How does a binder hold a helical surface crowded with negative charge? The site on gas vesicle protein GvpG from Brockia lithotrophica mixes glutamates with exposed aromatic rings and small loop residues, so a partner must cover greasy patches without stranding buried charges. The binder here is a nanobody, numbered sequentially along its chain, as is the target.

Target: MDAGTSDSIFYVRELLARFGARIYLGKRQWELEWMEEELDELFESGLILREEYLKAKRILSRELRELAHTSDVSESPAEGE

Starting nanobody: QVQLVESGGGVVQPGRSLRLSCAASGSDFIIRHGGWYRQAPGKQRELVASIVVGNGITNYADSVKGRFTISRDNSKNTMYLQMNSLKPEDTAVYYCYATVRLPSPSYPRRLRRYWGQGTQVTVSS

The predicted pose of the binder on its target:
Amino acid sequence: MDAGTSDSIFYVRELLARFGARIYLGKRQWELEWMEEELDELFESGLILREEYLKAKRILSRELRELAHTSDVSESPAEGE
Amino acid sequence: QVQLVESGGGVVQPGRSLRLSCAASGSDFIIRHGGWYRQAPGKQRELVASIVVGNGITNYADSVKGRFTISRDNSKNTMYLQMNSLKPEDTAVYYCYATVRLPSPSYPRRLRRYWGQGTQVTVSS
């Protein structure tokens, strides 16, 4: 899915930012998982619409699957200590 | 650990008001979200009100909109539910909750929700 039309991680970040949830942890997998936690809490608390929740959940699920498949090369350890 | 203690419940006549309090205590926690649920006899637990602590955005169940107000004391870890124009159908055990993160850089921490033990509100003539 192309970023920037309707299904990009930017949508999820902007949705969470409305509630002050800006998540930067230095590892993309952790960021996506924390974003999902905040998203689930917002929906459970009635703070976002069902449509917003479902769209954000689809995007996060896709991003997590893609990360697992590609084994993002940025996770290659710089361990050569 | 976070402990939540509710107070302010009681028995009141229809049309009257009550103010519930929920005080959070513990060490080194950041509350991200809070709110109130209620459970009436023979009914499912339902969300009453919620608040995002940082920016104060709130939500209310349709059945309490315009009558109930959730708020927070900026100087305390205490949240309040002002319940005006109470009706018999508001009779329930009211439970506060807070969802927190522990401020620790050593490992990412997940959100954790904590619950109070509940306070009874009874509205009857």
């Amino acid at each position: 899915m192309d970023a920037g039309t309707s299904d990009s991680i930017f949508y999820v970040r902007e949705l969470l930012a409305r509630f002050g949830a800006r998540i930067y942890l230095g590892k993309r997998q952790w960021e996506l998982e924390w974003m999902e936690e905040e998203l689930d809490e917002l929906f459970e608390s009635g703070l976002i619409l069902r449509e917003e929740y479902l769209k954000a959940k689809r995007i996060l699920s896709r991003e997590l699957r893609e990360l697992a498949h590609t084994s993002d090369v940025s996770e290659s350890p710089a361990e050569g200590e | 650990q976070v402990q939540l203690v509710e107070s302010g419940g009681g028995v009141v006549q229809p049309g009257r008001s009550l103010r519930l309090s929920c005080a959070a205590s513990g060490s080194d926690f950041i509350i991200r979200h809070g709110g109130w649920y209620r459970q009436a006899p023979g009914k499912q637990r339902e969300l009453v009100a919620s608040i995002v602590v940082g920016n104060g955005i709130t939500n209310y169940a349709d059945s309490v909109k315009g009558r109930f107000t959730i708020s927070r004391d900026n100087s305390k870890n205490t949240m309040y539910l002002q319940m005006n124009s109470l009706k018999p159908e508001d009779t329930a055990v009211y439970y506060c909750y807070a969802t927190v993160r522990l401020p620790s850089p050593s490992y990412p921490r997940r959100l954790r929700r904590y619950w109070g033990q509940g306070t009874q509100v009874t509205v009857s003539s």

At the start, CDR1 and CDR3 face the target's glutamates, CDR3 also reaches W30 and W34, and CDR2 lies against F19 and the stretch from S45 to L47. All structures and binding outcomes here are computed, and none has been checked by experiment. Each mutant is compared with the parent, the best design so far, and every swap is in the nanobody.

## Position 55

The swap is N to T at position 55, in CDR2. N55 hydrogen-bonds to the backbone of target R18 and rests against F19. Relative to the parent, the mutant is predicted to bind better, and it becomes the new parent. T55 keeps F19 but loses the hydrogen bond, while binder L111 loses target E38. The contacts do not explain the gain, though threonine's methyl may suit the aromatic ring.

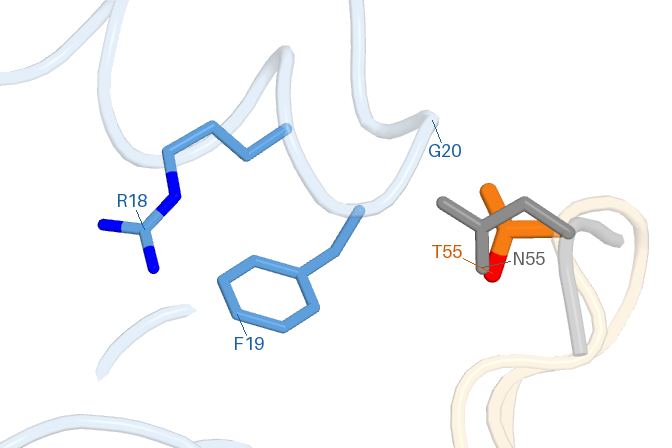
N to T at position 55 near target R18, F19 and G20, with the old side chain gray, the new one orange and target residues blue. These views use one predicted model apiece and draw its polar contacts as dashes; the description keeps to bonds found in a majority of the models.

## Position 113

R to H at position 113 replaces a CDR3 arginine that forms salt bridges with target E41 and E44. The predicted grip loosens sharply, and the parent stays. No reliable bound arrangement emerges. Histidine is shorter and mostly neutral, so it probably cannot pair with both carboxylates.

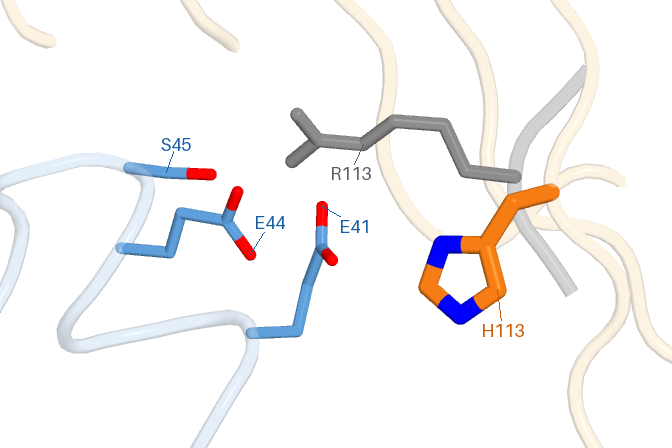
R to H at position 113, overlaid on the parent's pose near target E41, E44 and S45.

## Positions 101 and 110

R to H at position 101 comes with R to N at position 110. Both CDR3 arginines pair with target E37, and R101 also reaches E38 and W34. In silico, affinity declines, so neither swap is kept. Both new residues touch W34 but form no salt bridges, and binder H33 loses target L42. Lost charge pairing is a plausible cause, though the swaps cannot be separated.

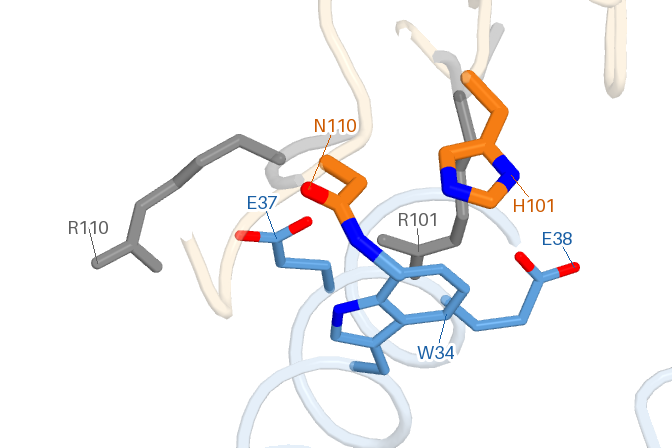
R to H at position 101 and R to N at position 110, near target W34, E37 and E38.

## Positions 50, 107 and 111

This mutant combines S to H at position 50, Y to D at position 107 and L to Y at position 111. S50 hydrogen-bonds to the backbone of target S45, Y107 touches W30, and L111 lies against E37 and E41, its backbone bonding to E37. The computed call is that binding is far down, and the parent stands. The complex cannot be modelled with confidence. Crowding at position 50 is one possible cause.

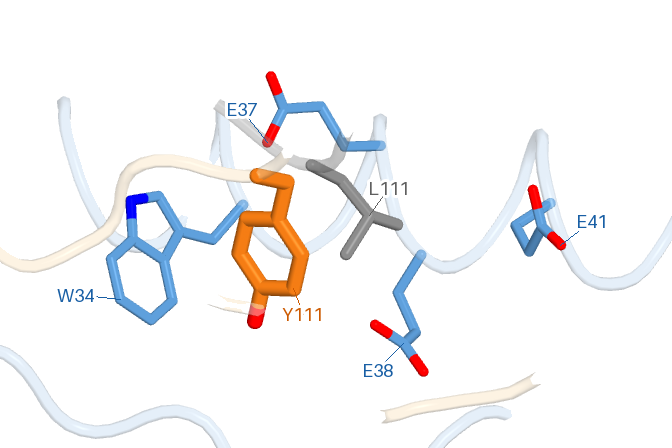
L to Y at position 111, overlaid on the parent's pose near target W34, E37, E38 and E41.

## Positions 106 and 107

Next come S to N at position 106 and Y to E at position 107. S106 grazes target W30, and Y107 leans on it. Predicted binding shows no real change, so the parent remains. Neither new residue holds a lasting contact, suggesting that this part of CDR3 contributes little.

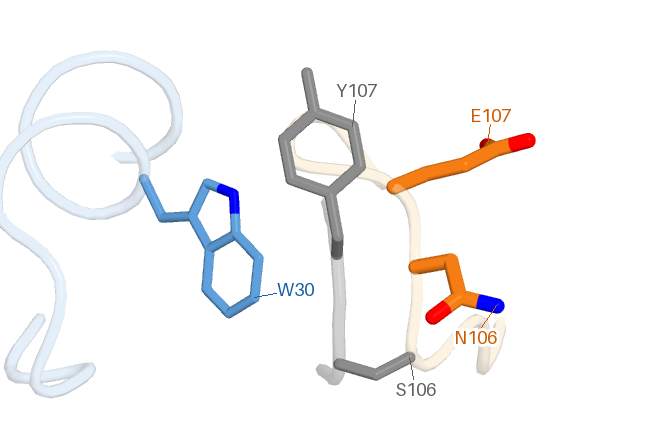
S to N at position 106 and Y to E at position 107, near target W30.

## Positions 101, 111 and 113

The swaps are R to F at position 101, L to G at position 111 and R to V at position 113. Together the old residues cover target W34, E37, E38, E41 and E44. This mutant is predicted to bind far worse and is dropped. It finds no dependable pose. Losing R113 could suffice, given the histidine result, but the other swaps may contribute.

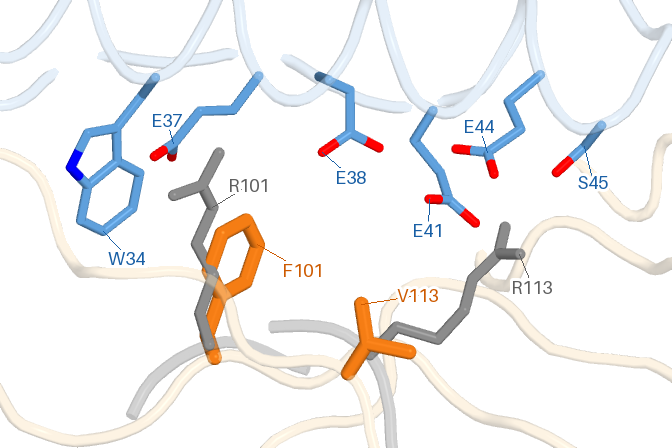
R to F at position 101 and R to V at position 113, overlaid on the parent's pose near target W34, E37, E38, E41 and E44.

## Positions 50 and 59

S to Q at position 50 accompanies N to Q at position 59. Both old residues hydrogen-bond to the backbone of target S45, and N59 also touches G46 and L47. The modelled grip loosens greatly, and the parent is retained. The binder's placement becomes uncertain. Glutamine can still form hydrogen bonds, but may be too long for this close approach to the backbone.

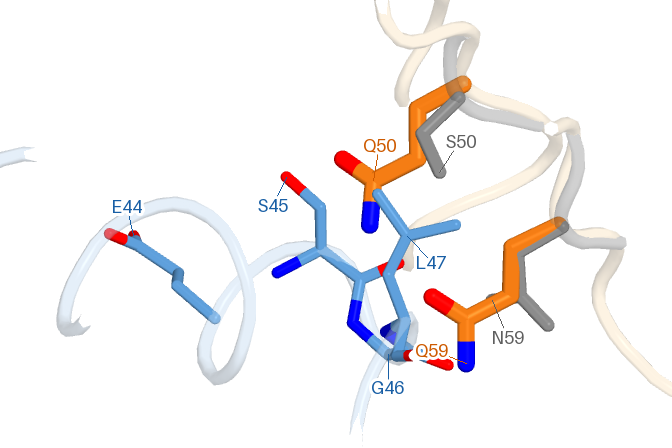
S to Q at position 50 and N to Q at position 59, overlaid on the parent's pose near target E44, S45, G46 and L47.

## Position 106

S to R at position 106 changes a residue that only brushes target W30. Computed affinity is on par with the parent, which stays. R106 finds no steady partner, so extra positive charge apparently does little this far from the acidic patch.

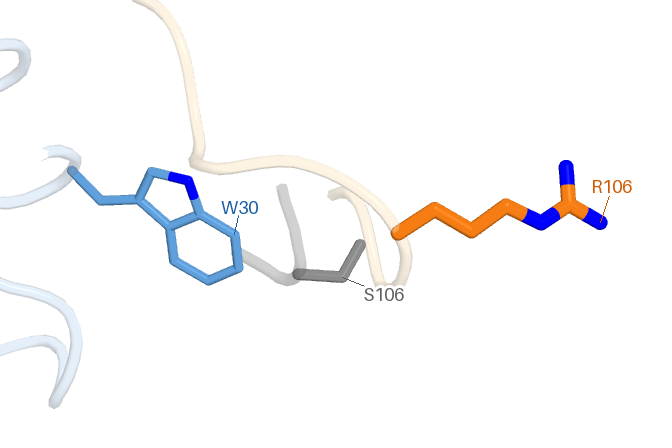
S to R at position 106, near target W30.

## Positions 55, 106 and 112

This mutant carries T to N at position 55, S to D at position 106 and R to E at position 112. T55 touches target F19, S106 skims W30, and R112 has no regular partner. Predicted binding is far down, and all three are discarded. N55 regains the R18 backbone bond and binder L111 regains target E38, while both new acids stay unpaired. Undoing the threonine swap probably costs something, and added negative charge may repel the target.

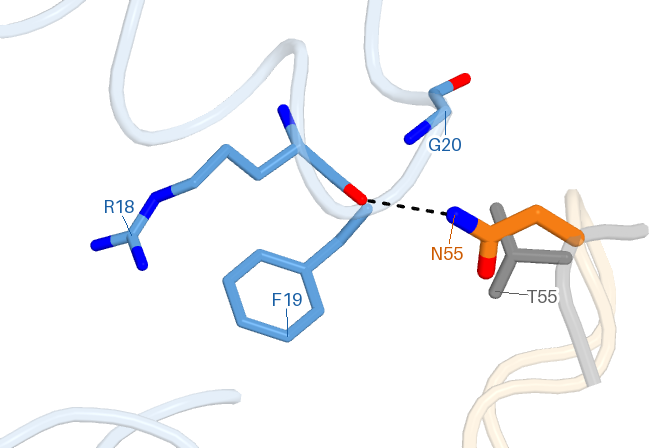
T to N at position 55, near target R18, F19 and G20.

## Positions 50 and 111

S to D at position 50 joins L to I at position 111. S50 bonds to the backbone of target S45, and L111 sits against E37 and E41. The prediction is a large regression, leaving the parent in place. No convincing complex forms. Aspartate may be poorly tolerated beside the target backbone, or isoleucine's branching may disturb CDR3.

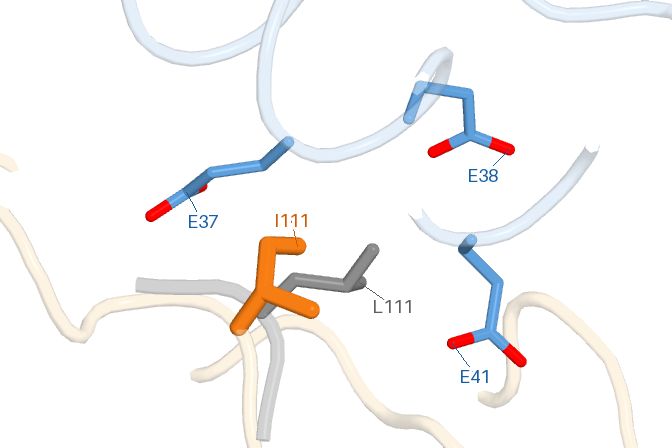
L to I at position 111, overlaid on the parent's pose near target E37, E38 and E41.

## Positions 110 and 111

Here R to K at position 110 comes with L to Y at position 111. R110 forms a salt bridge with target E37, and L111 contacts E37 and E41. The mutant is expected to bind worse and is set aside. Y111 adds hydrogen bonds to target W34 and E38, and binder Y107 bonds to the W30 backbone. However, K110 only grazes E37, and binder R101 loses its E38 salt bridge. The new bonds may not repay the lost charge pairs.

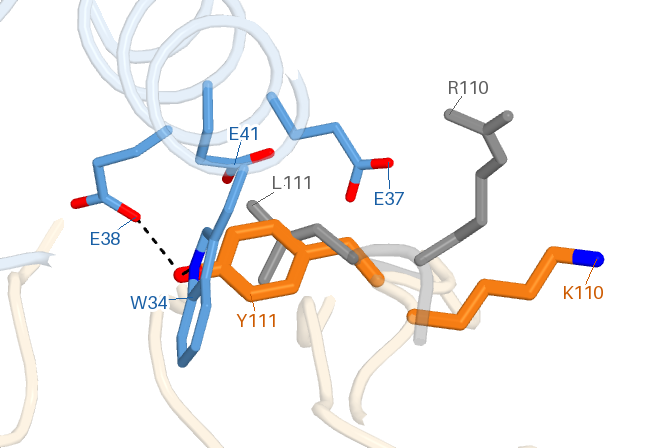
R to K at position 110 and L to Y at position 111, near target W34, E37, E38 and E41.

## Positions 99 and 108

T to I at position 99 is paired with P to D at position 108. T99 hydrogen-bonds to target E41, and P108 rests on W30. The predicted grip weakens severely, so the parent holds. No trustworthy pose results. Isoleucine lacks a hydroxyl for E41, and replacing proline may loosen the loop while adding an acid.

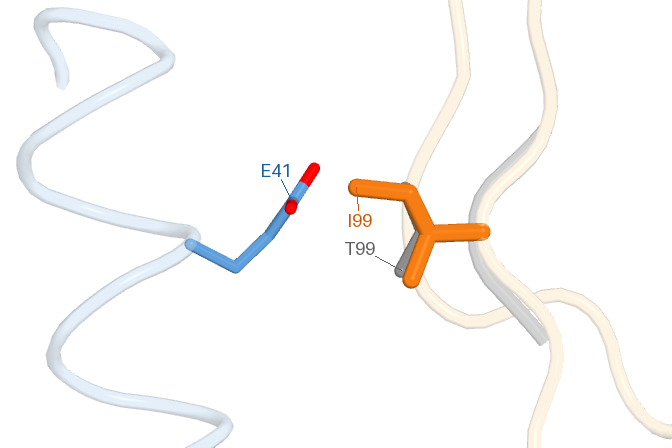
T to I at position 99, overlaid on the parent's pose near target E41.

## Positions 33 and 101

The swaps are H to Y at position 33, in CDR1, and R to V at position 101. H33 hydrogen-bonds to target E38 and touches E41 and L42, while R101 engages W34, E37 and E38. In silico, affinity improves, and this mutant becomes the parent. Y33 keeps the histidine's contacts, V101 makes no steady ones, and binder L111 regains target E38. The contacts leave the gain unexplained, but R101's salt bridges appear dispensable here.

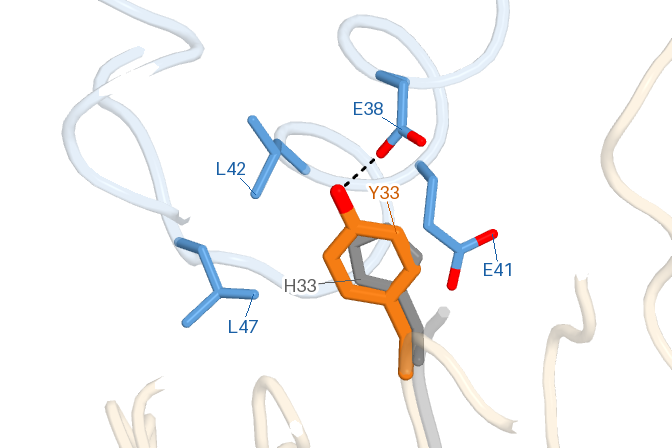
H to Y at position 33, near target E38, E41, L42 and L47.

## Positions 33, 54 and 101

This mutant has Y to V at position 33, G to V at position 54 and V to R at position 101. Y33 contacts target E38, E41 and L42, while G54 and V101 have no steady partners. The computed call is that binding is up, and all three swaps carry forward. V33 touches target E41 and L47, V54 brushes F19 and G20, and R101 recovers W34 and both salt bridges. Restored charge pairing may help, but no swap is isolated.

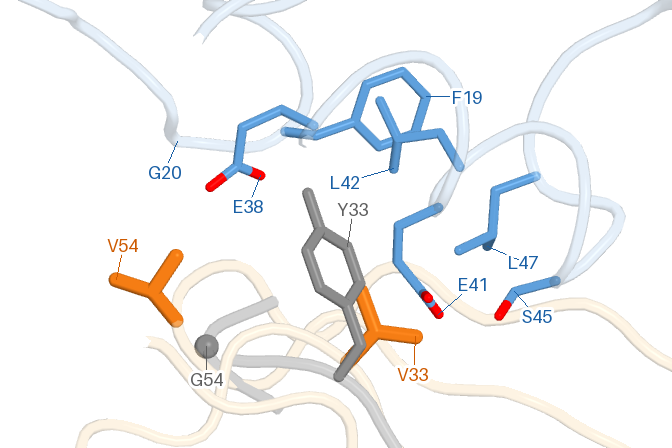
Y to V at position 33 and G to V at position 54, near target F19, G20, E38, E41, L42 and L47.

## Positions 54 and 99

V to L at position 54 comes with T to I at position 99. V54 lightly touches target F19 and G20, and T99 hydrogen-bonds to E41. Predicted binding regresses steeply, and the parent stays. L54 rests on G20, while I99 meets E41 without a hydrogen bond. Binder Y37 gains a bond to the target's E44 backbone, but V33, R101 and R113 lose contacts with target E41, E37 and S45 respectively. Both mutants carrying I99 fare badly, which suggests the hydroxyl matters.

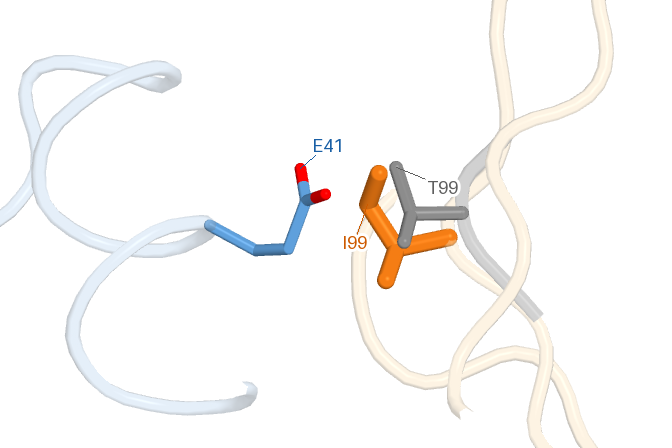
T to I at position 99, near target E41.

## Positions 99, 109 and 111

The swaps are T to H at position 99, R to K at position 109 and L to I at position 111. T99 bonds to target E41, R109 lies on W34, and L111 spans E37, E38 and E41. Binding is predicted to be worse, so none is kept. H99 touches E41 without bonding, K109 grazes E37, and I111 loses steady contact. Binder V33 also loses target L47, and R113 its bond to S45. The fit along the helix probably suffers in several places.

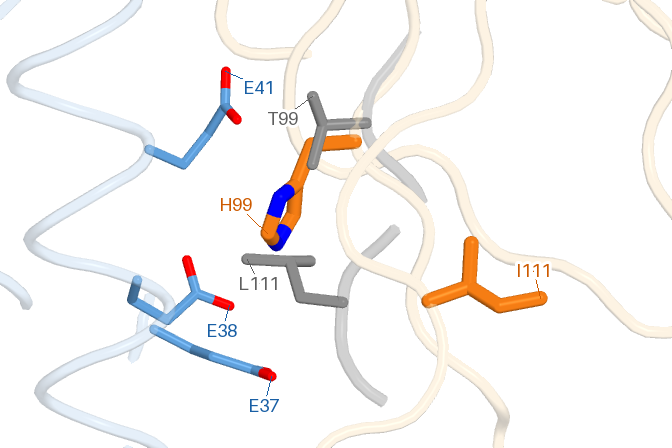
T to H at position 99 and L to I at position 111, near target E37, E38 and E41.

## Position 113 again

R to P at position 113 replaces the partner of target E41 and E44, which now also hydrogen-bonds to S45. The modelled grip loosens drastically, and the parent remains. There is no credible bound structure. Like histidine and valine, proline lacks arginine's reach and charge, the likely common cause, and it may also strain the backbone.

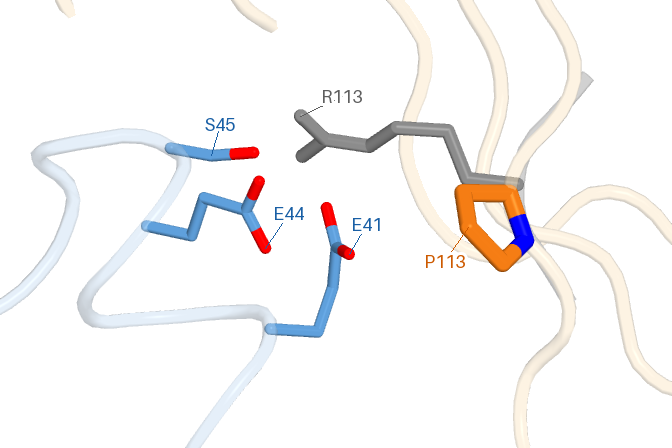
R to P at position 113, overlaid on the parent's pose near target E41, E44 and S45.

## Positions 102 and 106

L to F at position 102 and S to G at position 106 change residues with no steady hold on the target. Computed affinity roughly matches the parent, which is kept. Neither replacement gains a contact, consistent with both lying outside the interface.

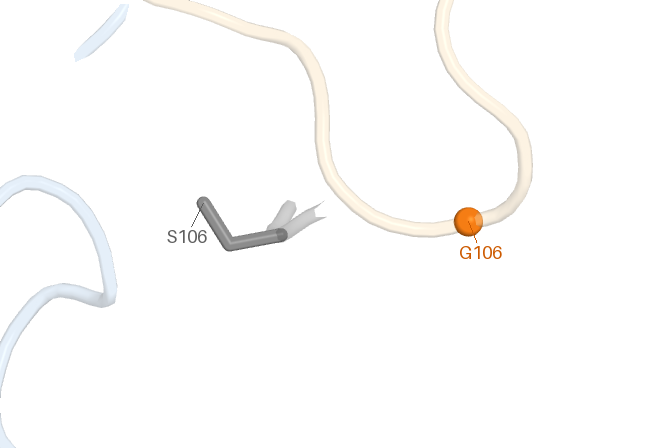
S to G at position 106, with the parent overlaid on the mutant's pose and no target residue near enough to draw.

## Position 33

V to Y at position 33 replaces a side chain touching target E41 and L47. Predicted binding is flat, so valine stays. Y33 adds a hydrogen bond to E38 and contact with L42, to no evident benefit. The earlier three-swap gain therefore probably comes from V54, R101 or both.

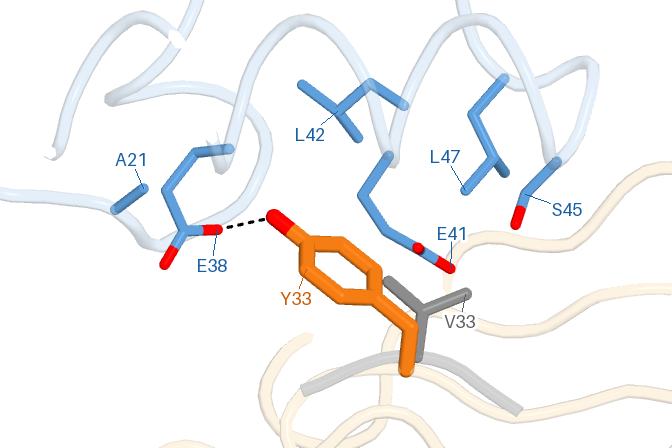
V to Y at position 33, near target A21, E38, E41, L42, S45 and L47.

## What the target wants

The best design differs from the start by H to V at position 33, G to V at position 54 and N to T at position 55. It is predicted to bind far better, with a confidently modelled interface.

Final nanobody: QVQLVESGGGVVQPGRSLRLSCAASGSDFIIRVGGWYRQAPGKQRELVASIVVVTGITNYADSVKGRFTISRDNSKNTMYLQMNSLKPEDTAVYYCYATVRLPSPSYPRRLRRYWGQGTQVTVSS

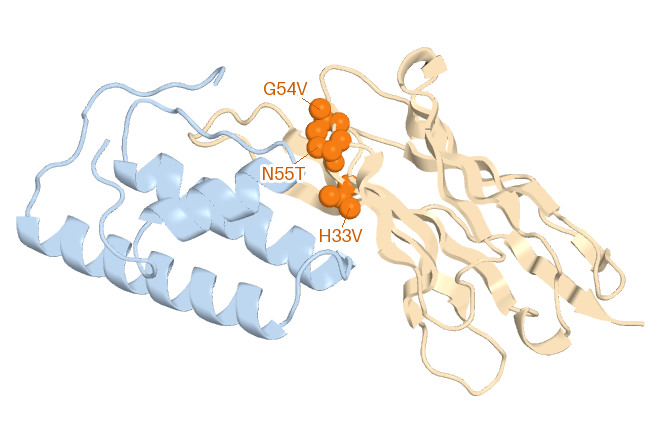
The final complex, with the target pale blue, the binder pale orange and side chains that differ from the start as orange spheres.

The predictions most clearly favor arginine at binder position 113, paired with target E41 and E44. Combined swaps also support T99's hydroxyl at E41, leucine at position 111 along the acidic helix, and the short polar S50 and N59 against the backbone of S45 and G46. Binder R32 and R101 supply further salt bridges to the acidic patch, though R32 is untested and R101 can be lost alongside Y33.

Around target F19, the models favor threonine over asparagine at position 55, beside the untested hydrophobic V52 and I57. Position 33 accepts valine or tyrosine, and positions 102, 106 and 107 appear tolerant.

The predictions argue against replacing R113 and, less directly, against removing T99's hydroxyl, enlarging position 50 or adding acids near the glutamates. They favor preserving these well-placed pairings over simply adding hydrogen bonds or positive charge.